Mutating an antibody Fv against a DUF2442 domain protein

The surface that this antibody Fv covers is made of β-strands, neighbouring loops and a helical stretch, and it mixes aromatic side chains with charged ones. It belongs to a DUF2442 domain-containing protein from the Bacteroidota/Chlorobiota group.

Target sequence: MVSITNYYLKGDKKIHFYFSDGTDKTIDFDSFIGDDDLSQPLSDHAYFQKVALYENGRGIYWPNDYDFCPDFLHQYEADEKIMVKDHN

Starting Fv: VH: QVQLVQSGAEVKKPGSSVKVSCKASGGSFDEYMISWVRQAPGQGLEWMGRIFPKDGDTNYAQKFQGRVTITADKSTSTAYMELSSLRSEDTAVYYCARIPPANPEGGGYFDYWGQGTLVTVSS VL: DIQMTQSPSSVSASVGDRVTITCRASQGISKYTAWYQQTPGKAPKLLIYAFSNLASGVPSRFSGSGSGTDFTLTISSLQPEDFATYYCQQFYSDTFTFGPGTKVDIK

Computed backbone of the complex, before any changes:
Amino acid sequence: MVSITNYYLKGDKKIHFYFSDGTDKTIDFDSFIGDDDLSQPLSDHAYFQKVALYENGRGIYWPNDYDFCPDFLHQYEADEKIMVKDHN
Amino acid sequence: QVQLVQSGAEVKKPGSSVKVSCKASGGSFDEYMISWVRQAPGQGLEWMGRIFPKDGDTNYAQKFQGRVTITADKSTSTAYMELSSLRSEDTAVYYCARIPPANPEGGGYFDYWGQGTLVTVSS
Amino acid sequence: DIQMTQSPSSVSASVGDRVTITCRASQGISKYTAWYQQTPGKAPKLLIYAFSNLASGVPSRFSGSGSGTDFTLTISSLQPEDFATYYCQQFYSDTFTFGPGTKVDIK
């Protein structure tokens, strides 16, 4: 289990995270924005920039309670490689 | 102790370019963003752009897009700002400044500044 | 890009006076608002981050307040070293914008 120690807002819906295990990564949140009531407000940059960190780095959240846990962000990889096991 | 030490003053002719260096010490260079901010004589502060040295990501103020290039050399913990096609109105003191990561209380501020580099563009 | 204003543009004051400087942003988020002090011939120095938090080593006579897009820097009892120019700053959409500055001069 990891926590988030710090982050940067890098524009274009990107956030760079530092984790308690000393790793770091940039995540593009554009892929999480859909038409649902929780994620749609993130399409507005002023709203997106209202992201906050829970106490003890136990996740991030937006004012409407849309949130992400540290373990999900730590394990997340955009466009995860699909191991193609030979479709011949 | 965080320090940002900049290269010395320069005198340039219109149409030329200038490259100012900013050497950082007292922290992990690639954990912080570096910004460049200028101040013309008797005028206010004007943000030019920033770089994230870890991946080389940059963002420039619209006014300087196309004329400014910000780079970083992680092996020397040094950021650079190059401004091309100089004009007399580019006469200013140029500062580098450090942007720490955001924390629960906030972010998007400059916690340490270099001493400034005077660039004079004389016609 | 956002627009920033500061009021007043300058003020003449005496040691011991209370000085209030206001800043307004066309857009902004309070936790991304900062204040800087600049004495002549020197680099700016961070005073306040996240609209109200004192930076390390800043005297308690400095305070910040505000909400939304309106922010205030207050010096409760002006000291000789406080004669300087003060700038507010907003971070928005990966862009940094400074206010035009407020010069605090000795009366």

HC and LC mark the antibody's heavy and light chains, each numbered sequentially, and residues without either label belong to the target. The heavy chain lies over the strands around Tyr8, Lys10 and Tyr18, while the light chain covers Leu9 and the helical residues His45, Ala46 and Gln49. All structures and outcomes here are a model's predictions, plausible but untested by experiment.

Step 1. Tyrosine in place of HC Glu105 gives a far poorer predicted binder than the starting design. The glutamate, in CDR-H3, has no lasting contact with the target, yet the mutant cannot be placed with confidence. Direct contacts do not explain the loss, and the starting design remains the current lead.

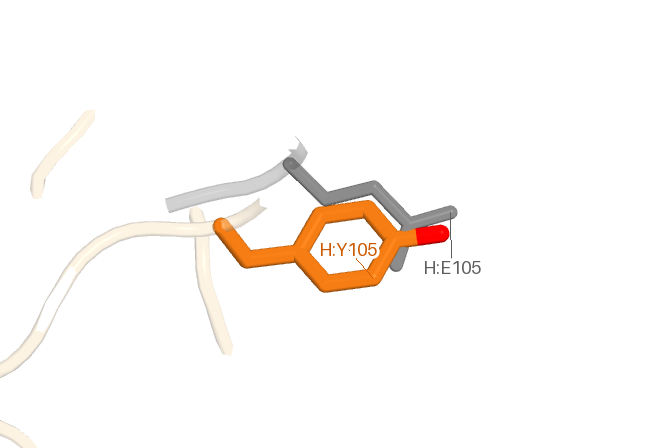
Tyrosine in place of HC Glu105, laid onto the earlier pose, with the old side chain gray and the new one orange; target residues, blue in other close-ups, are too distant to appear. Dashes in these pictures mark polar contacts in a single prediction; only those that persist from model to model count as bonds in the text.

Step 2. Aspartate in place of LC Ser93 is predicted to boost binding. This CDR-L3 position still rests against His45 and keeps its backbone hydrogen bond to Gln49, but loses the one to His45. The aspartate bonds to the backbone of Asp12, at the price of approaching that residue's negative charge. Some heavy-chain contacts also disappear, including the bond from HC Arg50 to the Lys10 backbone, so the source of the gain is unclear. The mutant becomes the current lead.

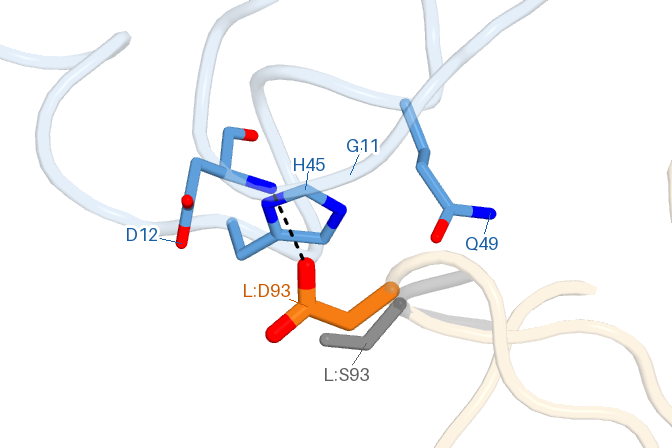
Aspartate in place of LC Ser93, with target Gly11, Asp12, His45 and Gln49.

Step 3. With serine in place of HC Pro100, computed binding goes down sharply. Either residue only grazes Tyr8, but HC Glu31 loses its backbone bond to Tyr8, LC Lys31 its bond to the Val51 backbone, and LC Tyr32 its contact with Leu9. Proline restricts the backbone and may hold CDR-H3 in a shape that supports the wider interface, and it is retained.

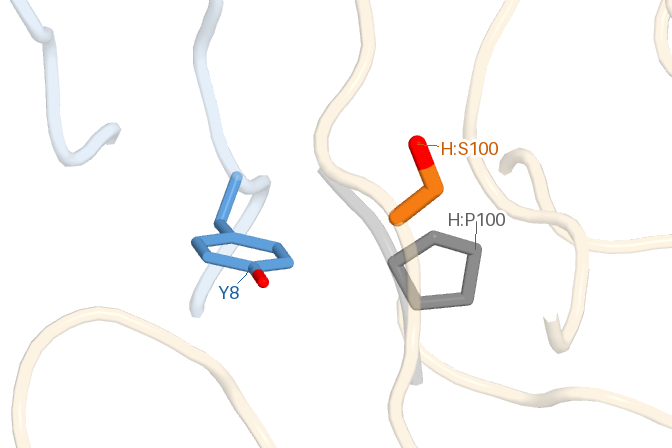
Serine in place of HC Pro100, beside target Tyr8.

Step 4. For leucine in place of LC Phe91, the predicted effect is strongly negative. The phenylalanine in CDR-L3 lies against Leu9 and bonds through its backbone to Gln49, whereas the mutant has no reliable binding position. Leucine is also hydrophobic, which suggests that the ring's size or flat shape matters. The mutation is dropped.

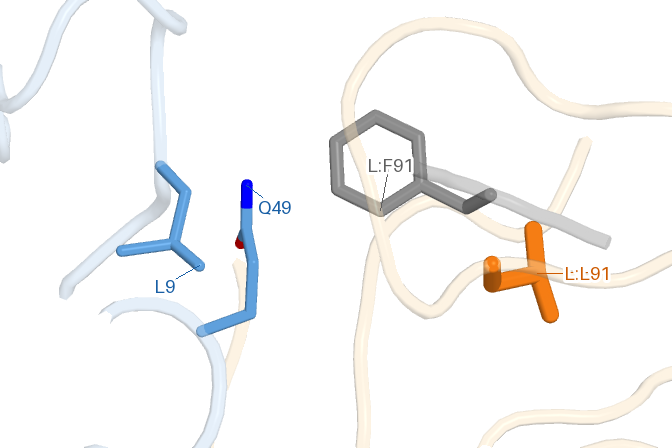
Leucine in place of LC Phe91, with target Leu9 and Gln49.

Step 5. Tryptophan in place of HC Ile99 is predicted to diminish binding greatly. The isoleucine's backbone, in CDR-H3, hydrogen-bonds to Tyr8, while the tryptophan merely brushes Asn6. The Fv shifts, HC Glu31 and HC Met33 lose their backbone bonds to Tyr8, and HC Phe52 leaves His16. The indole is probably too bulky for this position, and isoleucine stays.

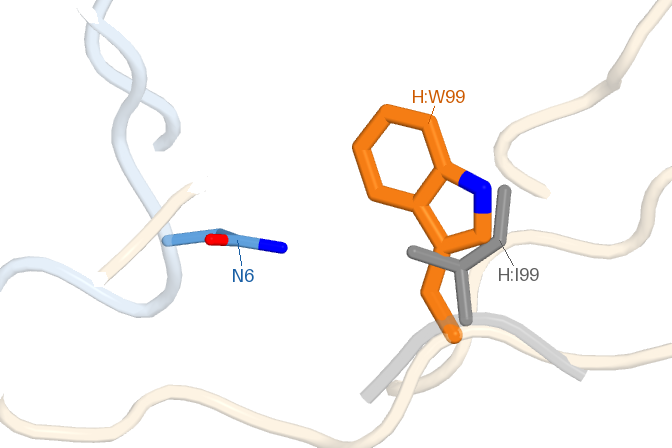
Tryptophan in place of HC Ile99, near target Asn6, with the old binder laid onto the new pose.

Step 6. Threonine in place of HC Asp55 makes a much poorer predicted binder. The aspartate in CDR-H2 forms a salt bridge with Lys10, and after the mutation the model cannot settle on a complex. A neutral threonine cannot supply that charge pairing, a likely cause of the loss. The current lead stands.

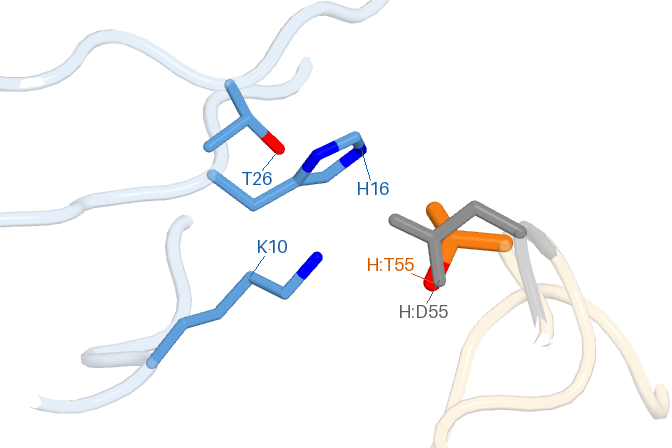
Threonine in place of HC Asp55, laid onto the earlier pose, with target Lys10, His16 and Thr26.

Step 7. With valine in place of LC Ile29, computed binding goes up. The isoleucine in CDR-L1 sits against Gln49, which the shorter valine scarcely reaches. Meanwhile LC Asp93 loses both its bond to the Asp12 backbone and its closeness to that residue's charge. Relief of repulsion may contribute, though no new contact accounts for the gain. Valine joins LC Asp93 in the current lead.

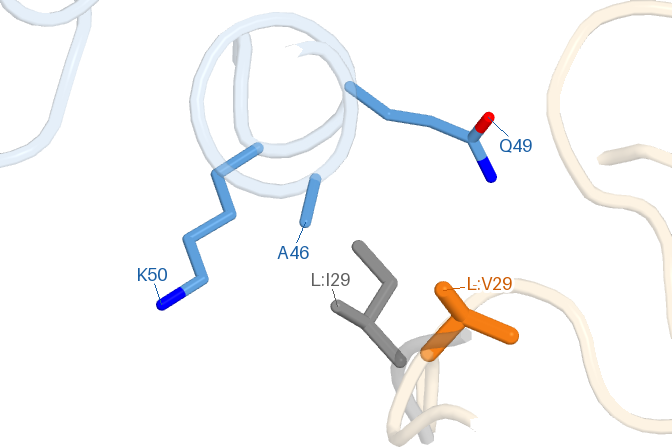
Valine in place of LC Ile29, with target Ala46, Gln49 and Lys50.

Step 8. Isoleucine in place of HC Glu31 leaves predicted binding about the same. This CDR-H1 position keeps its backbone bond to Tyr18, adds one to Tyr8 and now leans on Tyr18, while HC Lys54 loses its packing against Asp24. The changes may offset each other, and backbone bonds need no particular side chain. The mutation is not carried forward.

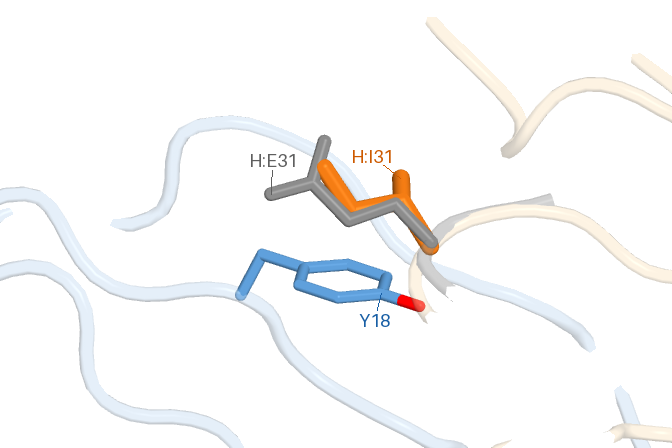
Isoleucine in place of HC Glu31, beside target Tyr18.

Step 9. For glycine in place of LC Asp93, the predicted effect is roughly neutral. Packing against His45 gives way to a backbone bond with it, and the bond to Gln49 persists. Elsewhere LC Asp94 bonds to the Gly11 backbone, and Lys10 lies against HC Phe52 instead of HC Asp57. The side chain at LC position 93 thus seems dispensable in this background, although the current lead keeps aspartate.

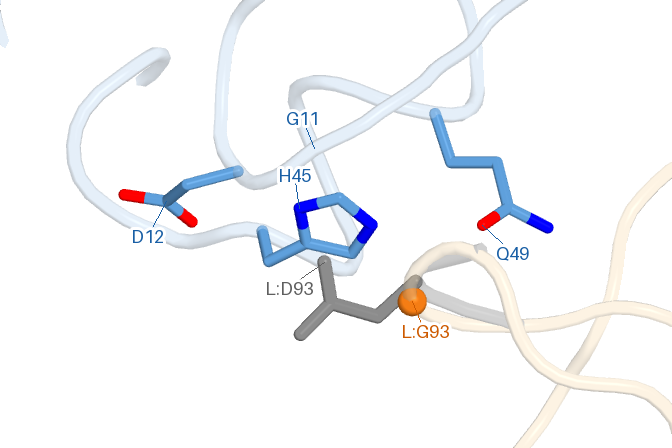
Glycine in place of LC Asp93, with target Gly11, Asp12, His45 and Gln49.

Step 10. Tyrosine in place of HC Phe52 sends computed binding steeply down. The phenylalanine in CDR-H2 nestles against Tyr8 and His16, whereas tyrosine contacts Tyr8 and Tyr18. HC Met33 also parts from Lys10, and LC Tyr92 loses its bond to the Ala46 backbone. The added hydroxyl needs room and a polar partner, and may push the ring out of its seat. Phenylalanine is kept.

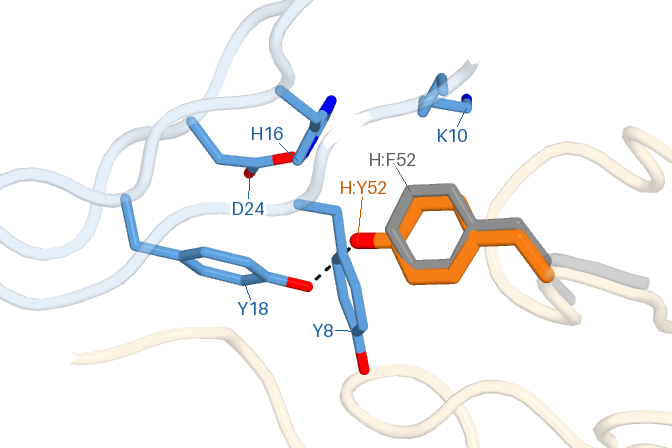
Tyrosine in place of HC Phe52, with target Tyr8, Lys10, His16, Tyr18 and Asp24.

Step 11. Serine in place of LC Gln27 yields a comparable predicted binder. The glutamine in CDR-L1 only skims Ala46, and serine makes no persistent contact. So marginal a contact probably contributes little, and the current lead is unchanged.

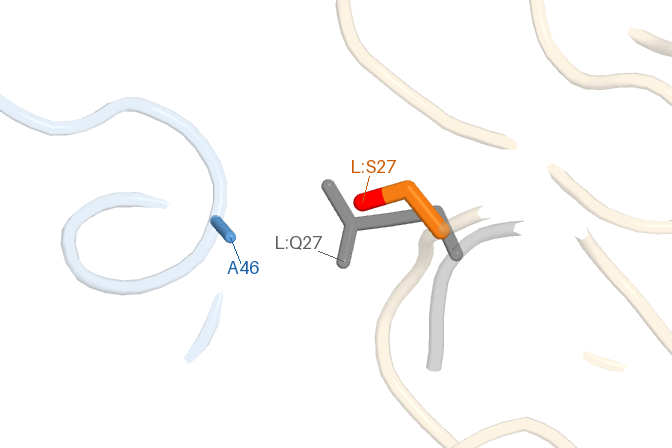
Serine in place of LC Gln27, near target Ala46.

Step 12. With leucine in place of HC Lys54, computed binding holds about level. This CDR-H2 position trades its packing and salt bridge with Asp24 for contact with His16. HC Phe52 replaces HC Met33 against Lys10, and LC Asp93 again bonds to the Asp12 backbone, close to the like charge. The Asp24 salt bridge appears replaceable, perhaps because the new packing compensates. Lysine stays in the current lead.

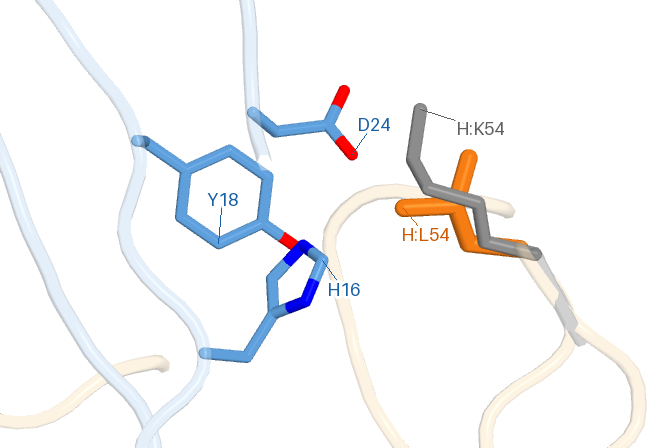
Leucine in place of HC Lys54, with target His16, Tyr18 and Asp24.

Step 13. Valine in place of LC Tyr32 is predicted to diminish binding severely. The tyrosine in CDR-L1 spans Leu9 and Gln49, but valine makes only glancing contact with Gln49 and is probably too short to fill the space. Hydrogen bonds from HC Glu31 to Tyr18 and from LC Tyr92 to Ala46 are among the other losses. The mutation is discarded.

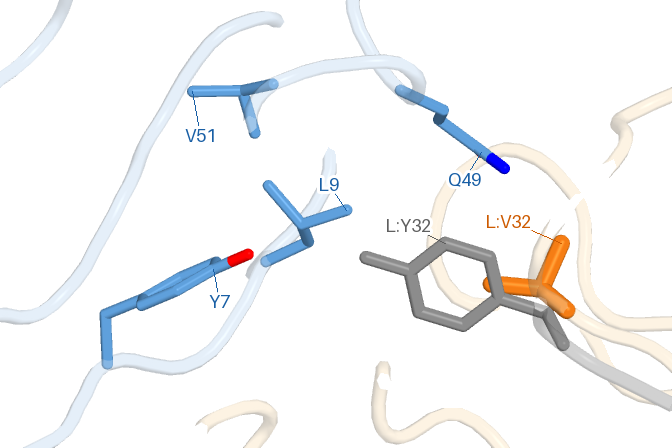
Valine in place of LC Tyr32, with target Tyr7, Leu9, Gln49 and Val51.

Step 14. Glutamine in place of LC Tyr32 gives a poorer predicted binder than the current lead. It stays against Gln49 but misses Leu9. Keeping part of the tyrosine's packing may explain why the loss is milder than with valine. Of the residues tried, only tyrosine reaches both partners, and it remains.

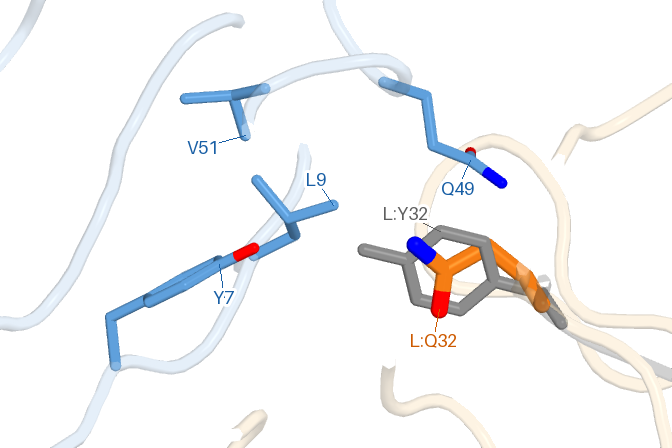
Glutamine in place of LC Tyr32, with target Tyr7, Leu9, Gln49 and Val51.

Step 15. Isoleucine in place of HC Arg50 has a large negative predicted effect. The arginine in CDR-H2 just reaches Lys10, and isoleucine has no stable target contact. HC Met33 leaves Lys10 and LC Tyr92 loses its His45 packing and Ala46 bond, although HC Tyr32, HC Phe52 and LC Asp94 gain contacts. The arginine may help organize the surrounding loops, since its own contact hardly explains the result. It is retained.

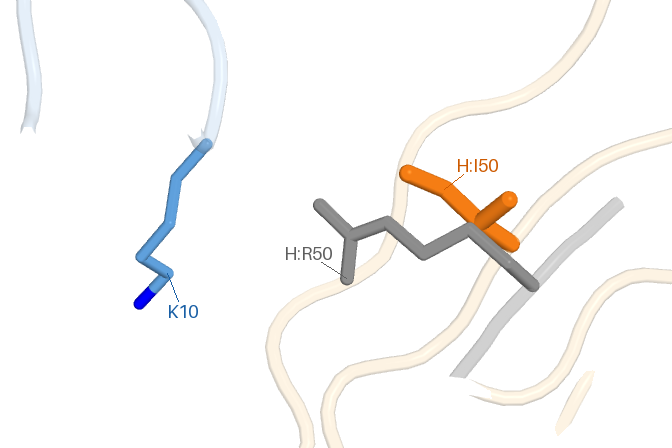
Isoleucine in place of HC Arg50, beside target Lys10.

The best design is the one from step 7, with aspartate in place of LC Ser93 and valine in place of LC Ile29. It is a far better predicted binder than the starting Fv, and its interface is modelled with confidence.

Final Fv: VH: QVQLVQSGAEVKKPGSSVKVSCKASGGSFDEYMISWVRQAPGQGLEWMGRIFPKDGDTNYAQKFQGRVTITADKSTSTAYMELSSLRSEDTAVYYCARIPPANPEGGGYFDYWGQGTLVTVSS VL: DIQMTQSPSSVSASVGDRVTITCRASQGVSKYTAWYQQTPGKAPKLLIYAFSNLASGVPSRFSGSGSGTDFTLTISSLQPEDFATYYCQQFYDDTFTFGPGTKVDIK

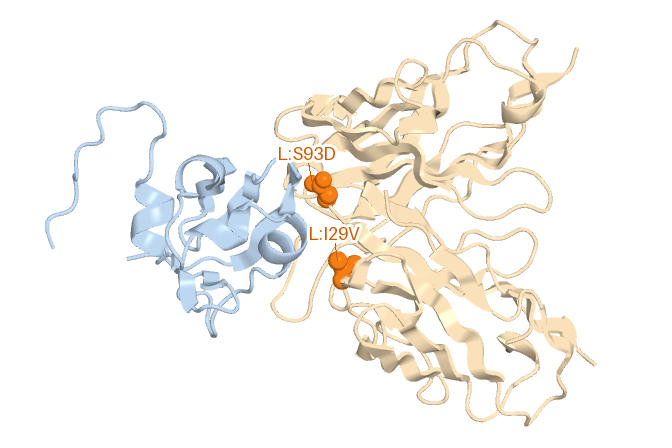
The whole final complex, with the target pale blue, the binder pale orange and the mutated side chains, LC Val29 and LC Asp93, as orange spheres.

On the target's strands, the predictions favor a close fit around Tyr8, with backbone bonds from HC Met33 and HC Ile99 and packing from HC Pro101 and an unsubstituted ring at HC Phe52. Lys10 pairs with the acidic HC Asp55 and HC Asp57, of which only the first is tested here. Across Leu9 and Gln49, aromatic side chains are favored at LC Tyr32 and LC Phe91, with LC Tyr92 covering His45 and Ala46 nearby. Valine is preferred to isoleucine at LC position 29, and aspartate to serine at LC position 93, where glycine does about as well as aspartate. HC Glu31, HC Lys54 and LC Gln27 each tolerate the replacement tried.

The predictions argue against great bulk at HC Ile99, a hydroxyl on HC Phe52, loss of charge at HC Asp55, and smaller, nonaromatic residues at LC Tyr32 or LC Phe91. They also favor keeping HC Arg50, HC Pro100 and HC Glu105, even though these make little or no contact with the target.